# Designing a minibinder against a DUF397 protein

The target is a DUF397 domain-containing protein from Actinomadura, possibly just one domain of it.

Target sequence: MGRLRIRSLKVGEDAYRWSAGHVHGPDGADCREVVRIARTGHRGRGLQVTFRPGRGLLVNDGYPMHDGLVWRAADDAPLNLHLPSVVRAVLDAAVERGWDTRSDLDLDGWELLDAVVARLPSAP

The site combines strand residues L58, V59 and W71 with loops carrying R55, G56, N60 to G62, L69 and A73 to P78.

The starting binder has 87 residues: SDMKEFEKILKELEKEDIDSDKSIEKLKKMYDLIIKMIEKNSLSLETITKYRKALAALQDEAENPKIKRLIKDVINLLMSRWAELQQ

Predicted starting complex, target first:
């Protein structure tokens, strides 16, 4: 695992920094996919959205080519957390749930997922 | 064909005790078959989706950590190809 790459996202006049990637605890346990979003210049962690595996809930397991994929087993397509359009949808969904964009907040990604998908174009 | 062999093994796993040690060799074979299908460019997005849904159901059923890991390896390979085809 390399260091997560920090990328930029502009929303109107507002600038954010973000990263998405696979994280695990000691000995490779507790694997999860994490999106972090914060205003450029924010002194804290900002928003952290975590997707943990569970029954019918899948995340990548360190495989490089699909790093950033999360999906529910029942869905036809995964969500790619490395796409800026997806990250923007995450940001917008968090704001709709009351994130003020200037505080630290931890959210469960699976609870947010329907709102995120609703903000994306339909797949063919 | 590799696809028919994969589907035959998948049906066997669906009918048998997934936590049996016999599943280990079957899952390793399925992994190799996916590699071959990728090399031959014979996996469509539709087929990948069908296979990962079936494998996810087996993974949910399995309790043996080694077998859960082997199923996840096949799913990961399928999803790596899915992502590649989307580029």
């Amino acid at each position: 695992m390399g260091r997560l790459r920090i990328r930029s996202l502009k929303v109107g006049e507002d600038a954010y920094r973000w990263s998405a990637g696979h994280v695990h605890g000691p000995d490779g346990a507790d694997c999860r996919e994490v999106v972090r979003i914060a205003r450029t210049g924010h002194r804290g962690r900002g928003l952290q959205v975590t997707f943990r595996p569970g029954r019918g809930l899948l995340v990548n397991d360190g495989y490089p080519m699909h790093d950033g994929l999360v999906w529910r087993a029942a869905d036809d397509a995964p969500l790619n957390l490395h796409l800026p359009s997806v990250v923007r949808a995450v940001l917008d969904a968090a704001v709709e749930r009351g994130w003020d964009t200037r505080s630290d907040l931890d959210l469960d990604g699976w609870e947010l997922l329907d709102a995120v998908v609703a903000r994306l174009p339909s797949a063919p | 064909s590799d696809m028919k062999e994969f589907e035959k093994i998948l049906k066997e796993l669906e009918k048998e005790d997934i936590d049996s040690d016999k599943s280990i060799e079957k899952l390793k074979k399925m992994y190799d078959l996916i590699i071959k299908m990728i090399e031959k460019n014979s996996l469509s997005l539709e087929t990948i989706t069908k296979y990962r849904k079936a494998l996810a159901a087996l993974q949910d059923e399995a309790e043996n950590p080694k077998i859960k890991r082997l199923i996840k390896d096949v799913i990961n390979l399928l999803m790596s190809r899915w992502a590649e085809l989307q580029q």

All structures and outcomes here come from computation, not experiment. Each design alters the baseline, meaning the best binder so far, and substitutions always refer to the binder.

## K15T, R52M and E63K

These fall in helix 1, helix 3 and a loop, respectively. The starting binder has no reliable placement on the target, so its contacts are unknown. Do the substitutions tighten or loosen binding?

Prediction: They tighten it greatly, and this becomes the baseline. M52 rests against target W71 and P78, while T15 and K63 make no lasting contact. Methionine plausibly suits those nonpolar rings better than charged arginine, though its contribution is not isolated.

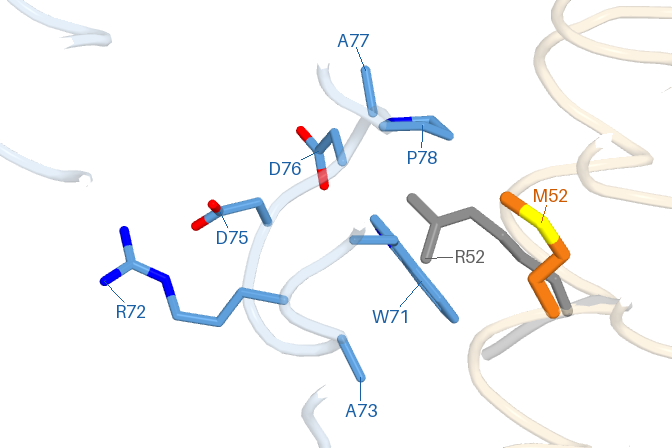
R52M near target W71 and P78, with the old side chain gray, the new one orange and target residues blue. In every panel, a dashed line is a polar contact in that particular model; the text goes by what most predictions agree on, which may be fewer bonds.

## R69N

Binder R69, in helix 4, forms a salt bridge with target D61. How does R69N compare with the baseline?

Prediction: It probably matches it and is not kept. The bridge disappears, and binder K72 loses contact with target L58 and V59. Binder M79 and S80 gain contacts with target W71 and H66, respectively, perhaps compensating.

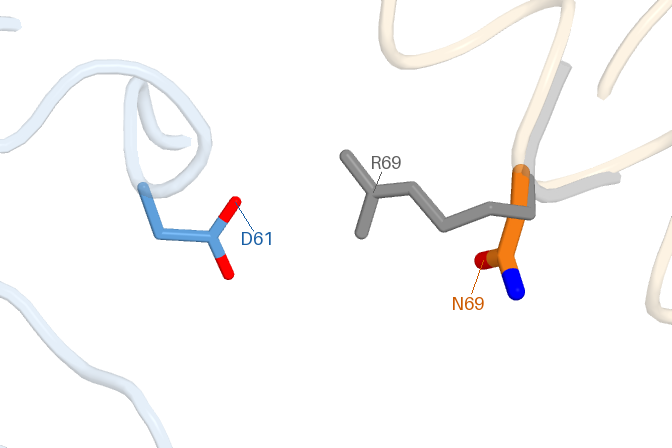
R69N beside target D61.

## K53E, R69T and N76G

Binder K53, in helix 3, lies against target W71, hydrogen-bonds to the backbone of target A73 to D75 and pairs with target D76. In helix 4, R69 and N76 both engage target D61, and N76 also touches target N60. Which way does affinity move?

Prediction: Sharply downward, with no reliable placement, so the baseline stays. Glutamate cannot donate lysine's hydrogen bonds and would face an acidic loop, while glycine may loosen the helix. Any of the three could contribute.

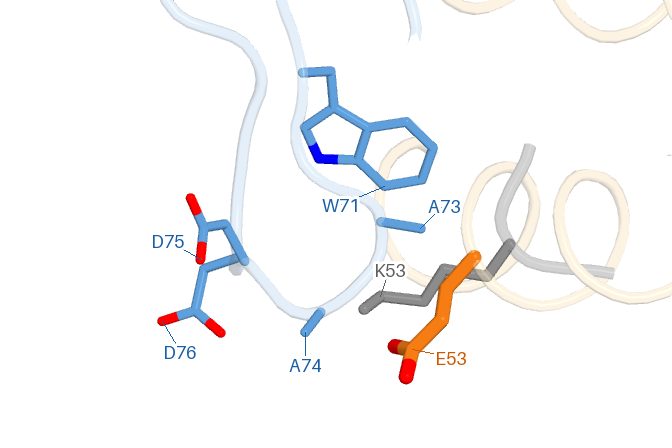
K53E near target W71 and A73 to D76.

## R69T, M79F and S80V

Along helix 4, R69 pairs with target D61, M79 touches target L69, and S80 hydrogen-bonds to target N60 and D67. Is this variant a stronger binder?

Prediction: No, it is far weaker, loses its defined placement and is dropped. Valine lacks serine's hydroxyl and phenylalanine may fit poorly, but these effects cannot be separated here.

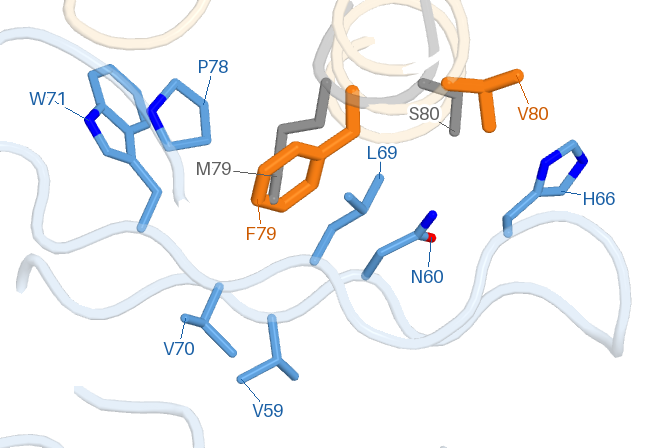
M79F and S80V near target N60, L69 and W71.

## A56I, R69D and L77R

Binder A56, in helix 3, sits against target W71. R69 pairs with target D61, and L77, in helix 4, has no lasting target contact. Do these substitutions strengthen or weaken the complex?

Prediction: They weaken it greatly, leaving no dependable arrangement, and are discarded. Isoleucine may crowd the tryptophan, and aspartate may repel target D61.

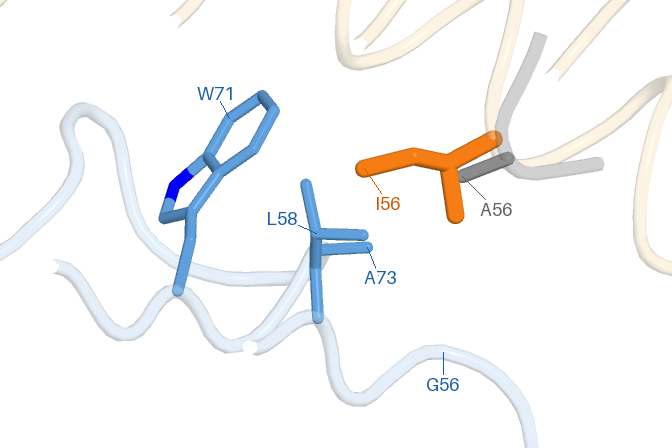
A56I near target L58 and W71.

## K72H

Binder K72, in helix 4, touches target L58, hydrogen-bonds to the target V59 backbone and pairs with target D61. Is binding tightened or loosened?

Prediction: Seemingly neither, so lysine stays. Histidine retains only the backbone bond, while binder M79 gains contact with target N60. The salt bridge appears dispensable here.

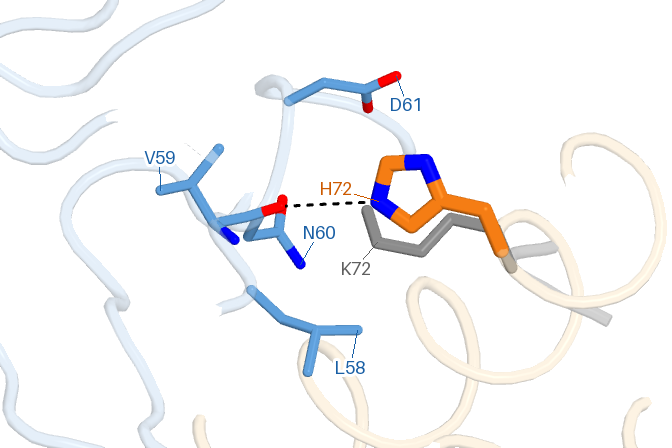
K72H beside target L58, V59 and D61.

## A56S, R69E and N76T

Binder A56 touches target W71, R69 pairs with target D61, and N76 contacts target N60 and D61. How does this design measure up?

Prediction: It probably falls far below the baseline, with no trustworthy placement, and is set aside. Charge reversal near target D61 could contribute, as could serine and threonine, which favor helices less than alanine does.

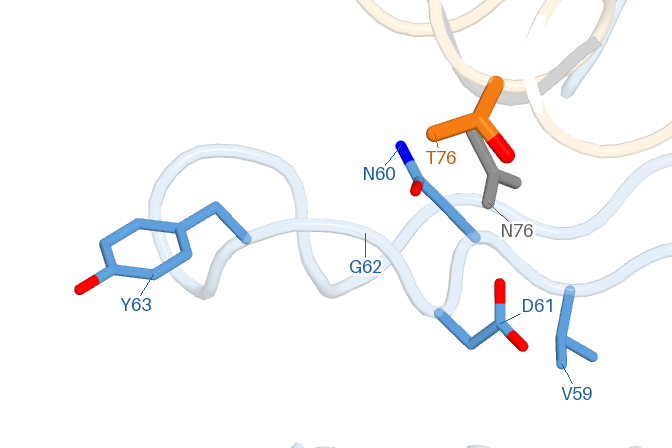
N76T near target N60, D61 and G62.

## N76D

Binder N76 lies against target N60 and hydrogen-bonds to target D61. Where does affinity go with aspartate?

Prediction: Upward, making this the baseline. Binder D76 still touches target N60, bonds to it through its own backbone, and hydrogen-bonds to the target D61 backbone. Binder M79 gains contact with target W71 and P78. These gains apparently outweigh the like charge of target D61 nearby.

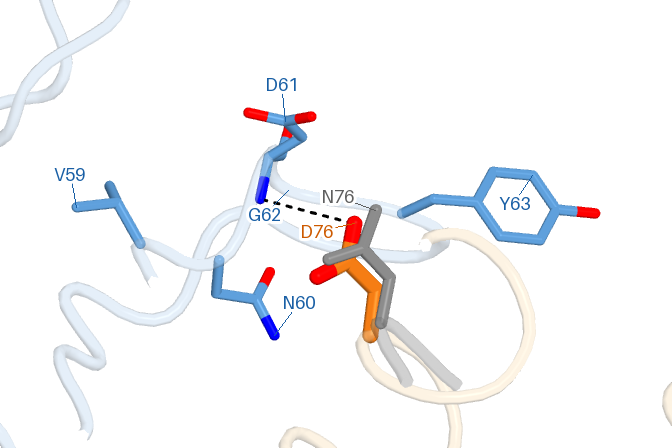
N76D near target N60, D61 and G62.

## M79F

Binder M79 now nestles among target N60, L69, W71 and P78. Does phenylalanine make a stronger binder?

Prediction: No, a much weaker one without a reliable placement, so methionine stays. A rigid ring probably cannot follow this surface as a flexible chain does. This substitution alone could account for the earlier setback that included it.

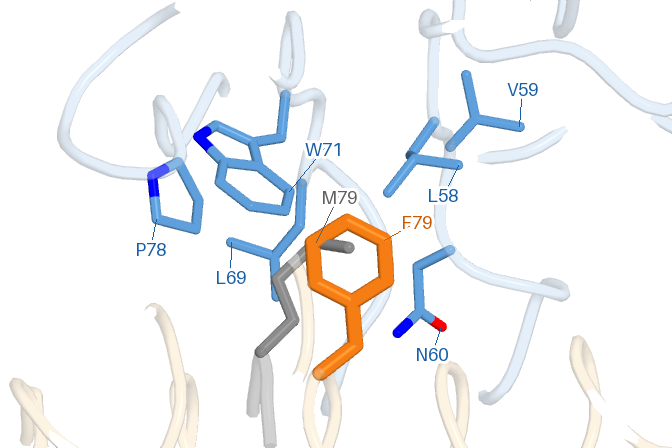
M79F among target N60, L69, W71 and P78.

## I75V

Binder I75, in helix 4, leans on target L58. Does valine strengthen or weaken the complex?

Prediction: It weakens it and is not adopted. V75 still reaches target L58, but binder K72 no longer does. The shorter side chain probably covers this leucine less fully.

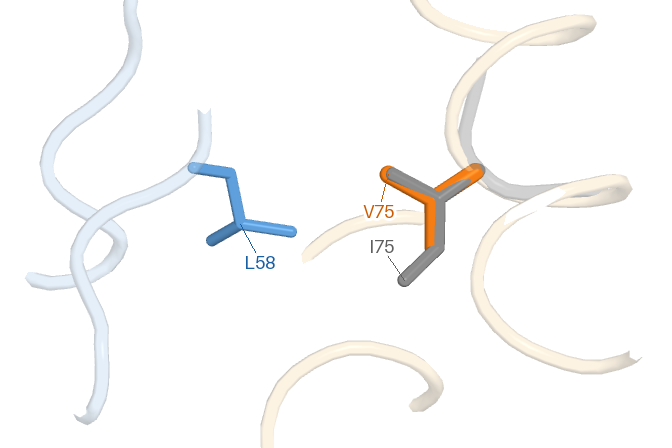
I75V beside target L58.

## A83G

Binder A83, in helix 4, touches target L69. Does glycine tighten or loosen binding?

Prediction: It tightens it, by the look of it, giving a new baseline. G83 only grazes target L69, and binder D76 loses its contacts with target N60. These losses do not explain the gain, though removing the methyl group might let the helix settle differently.

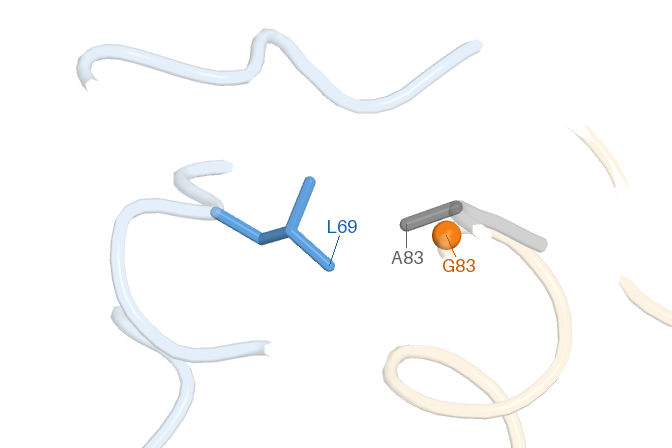
A83G beside target L69.

## K53H, Q59N and M79I

Binder K53 engages target W71 and the backbone of target A73 to D75. Q59, also in helix 3, brushes target L58, and M79 contacts target N60, L69, W71 and P78. How does this variant compare with the baseline?

Prediction: It probably does far worse, with no settled placement, and is dropped. Histidine lacks lysine's reach and isoleucine branches near the backbone, but neither can be singled out.

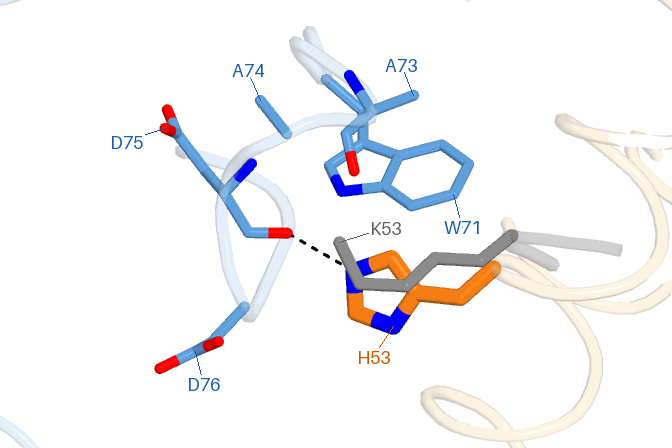
K53H near target W71 and A73 to D76.

## M79T

Binder M79 spans target N60, L69, W71 and P78. Which way does threonine move affinity?

Prediction: Steeply downward, so the baseline holds. T79 touches target N60 and L69 but misses W71 and P78. Binder A56 also loses target W71, and binder K72 loses target L58. Taken with phenylalanine, this suggests that the position needs both length and flexibility.

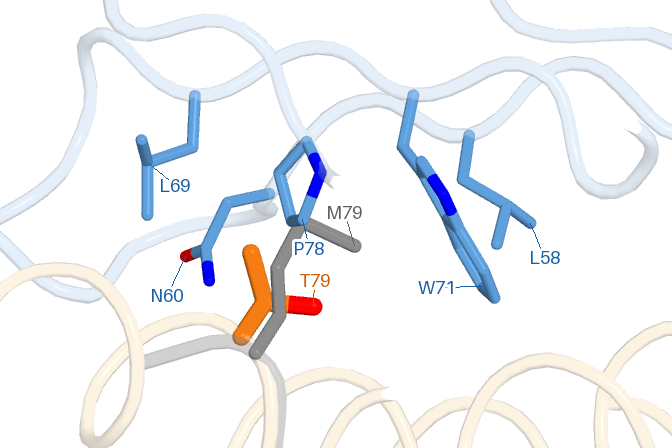
M79T among target N60, L69, W71 and P78.

## L27A, S44T and E84K

These binder residues lie in helix 2, a loop and helix 4, respectively, and none steadily touches the target. Is the variant a stronger binder?

Prediction: Yes, stronger, and all three carry forward. The new residues make no lasting contact either, so contacts leave the gain unexplained. Added positive charge might suit the acidic site, but that is untested on its own.

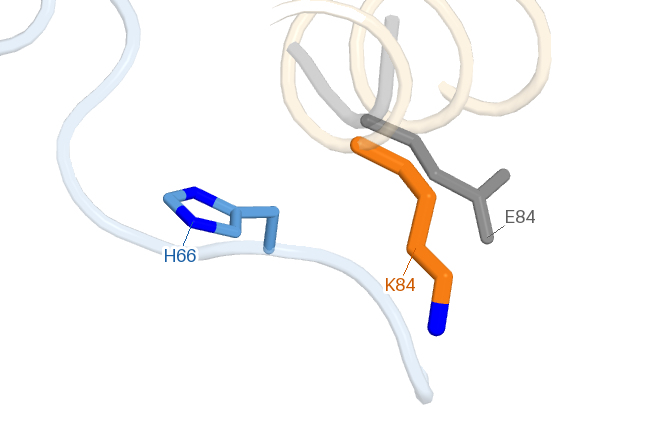
E84K with target H66.

## W82Y, G83A and Q86M

In helix 4, W82 covers target L69, A77 and P78, G83 grazes target L69, and Q86 has no steady contact. Do these substitutions strengthen or weaken the complex?

Prediction: They weaken it and are not retained. Y82 keeps target A77 and P78 but loses L69, while M86 stays uninvolved. A83 touches target L69, and binder D76 regains target N60. The smaller ring may cost coverage, and alanine reverses an earlier gain.

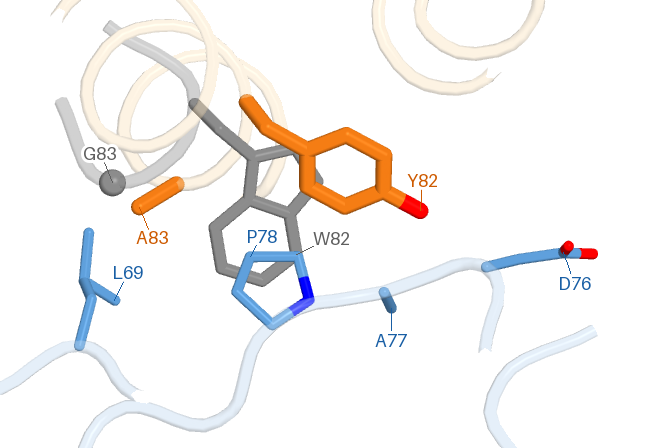
W82Y and G83A near target L69, A77 and P78.

## Q86M

Binder Q86, near the chain's end, has no lasting target contact. Does methionine alone tighten or loosen binding?

Prediction: Apparently neither, and glutamine stays. M86 makes no steady contact either, which points to binder positions 82 and 83 for the preceding loss.

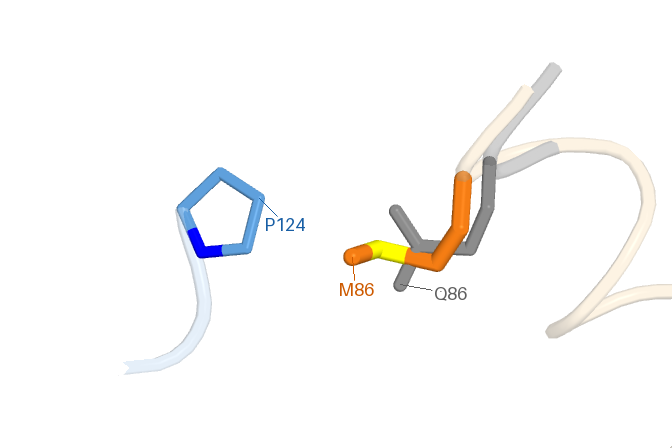
Q86M with target P124.

## Y31N, K53A and A56L

Binder Y31, in helix 2, has no steady target contact. K53 and A56 touch target W71, and K53 also bonds to the backbone of target A73 and D75 and pairs with target D76. How does this design fare?

Prediction: It probably falls well short of the baseline and is discarded. A53 loses the polar contacts and only skims target W71. L56 touches target L58 and W71, but binder D60 loses its bond to the target G56 backbone. Losing lysine is a plausible cause, though crowding by leucine or an effect of N31 on the fold could contribute.

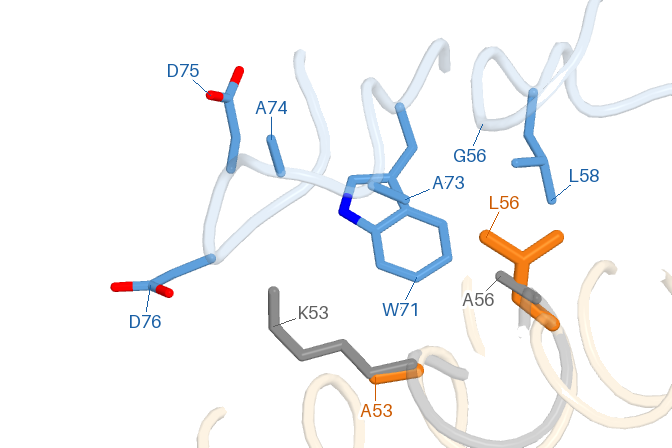
K53A and A56L near target L58, W71 and A73 to D76.

## D21E

Binder D21, in helix 2, has no lasting target contact. Which direction does affinity take with glutamate?

Prediction: It stays about level, as does the baseline. E21 keeps the charge and likewise makes no steady contact, so little change is expected.

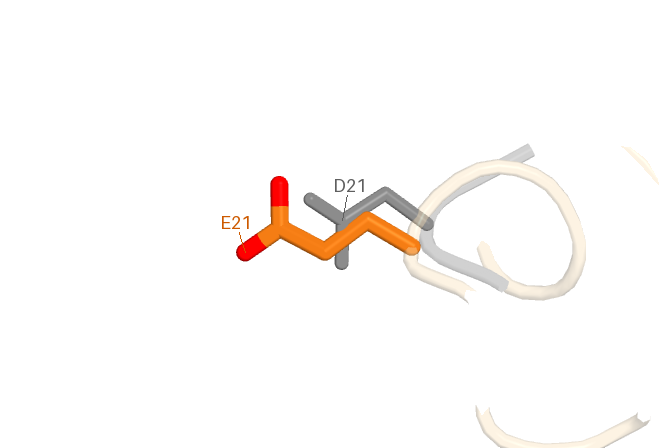
D21E, with no target residue close enough to draw.

## What the predictions favor

The best design carries K15T, L27A, S44T, R52M, E63K, N76D, A83G and E84K. It has a confidently modelled interface and is predicted to bind far better than the start.

Final sequence: SDMKEFEKILKELETEDIDSDKSIEKAKKMYDLIIKMIEKNSLTLETITKYMKALAALQDEAKNPKIKRLIKDVIDLLMSRWGKLQQ

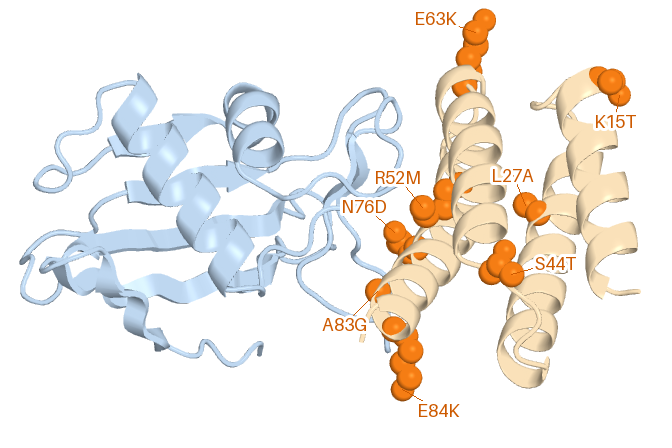
The final complex, with the target pale blue, the binder pale orange and side chains that differ from the start as orange spheres.

The predictions favor nonpolar coverage of target L58, L69, W71 and P78 by helices 3 and 4. Flexible methionine at binder position 79 and isoleucine at 75 have direct support from single substitutions. Binder M52, small A56 and broad W82 complete the patch, although they were varied only in combinations.

Around that patch, the models favor lysine at binder position 53, facing the target's acidic loop, aspartate at 76 and glycine at 83. Binder T49, D60 and S80 add hydrogen bonds to target D76, G56 and N60, respectively. Binder K72 pairs with target D61, though histidine there is predicted to serve about as well, as is asparagine at binder position 69.

The predictions argue against a rigid ring or short side chain at binder position 79, and against shortening I75. More tentatively, since other substitutions came with them, they discourage replacing K53, enlarging A56 or putting an acid at binder position 69.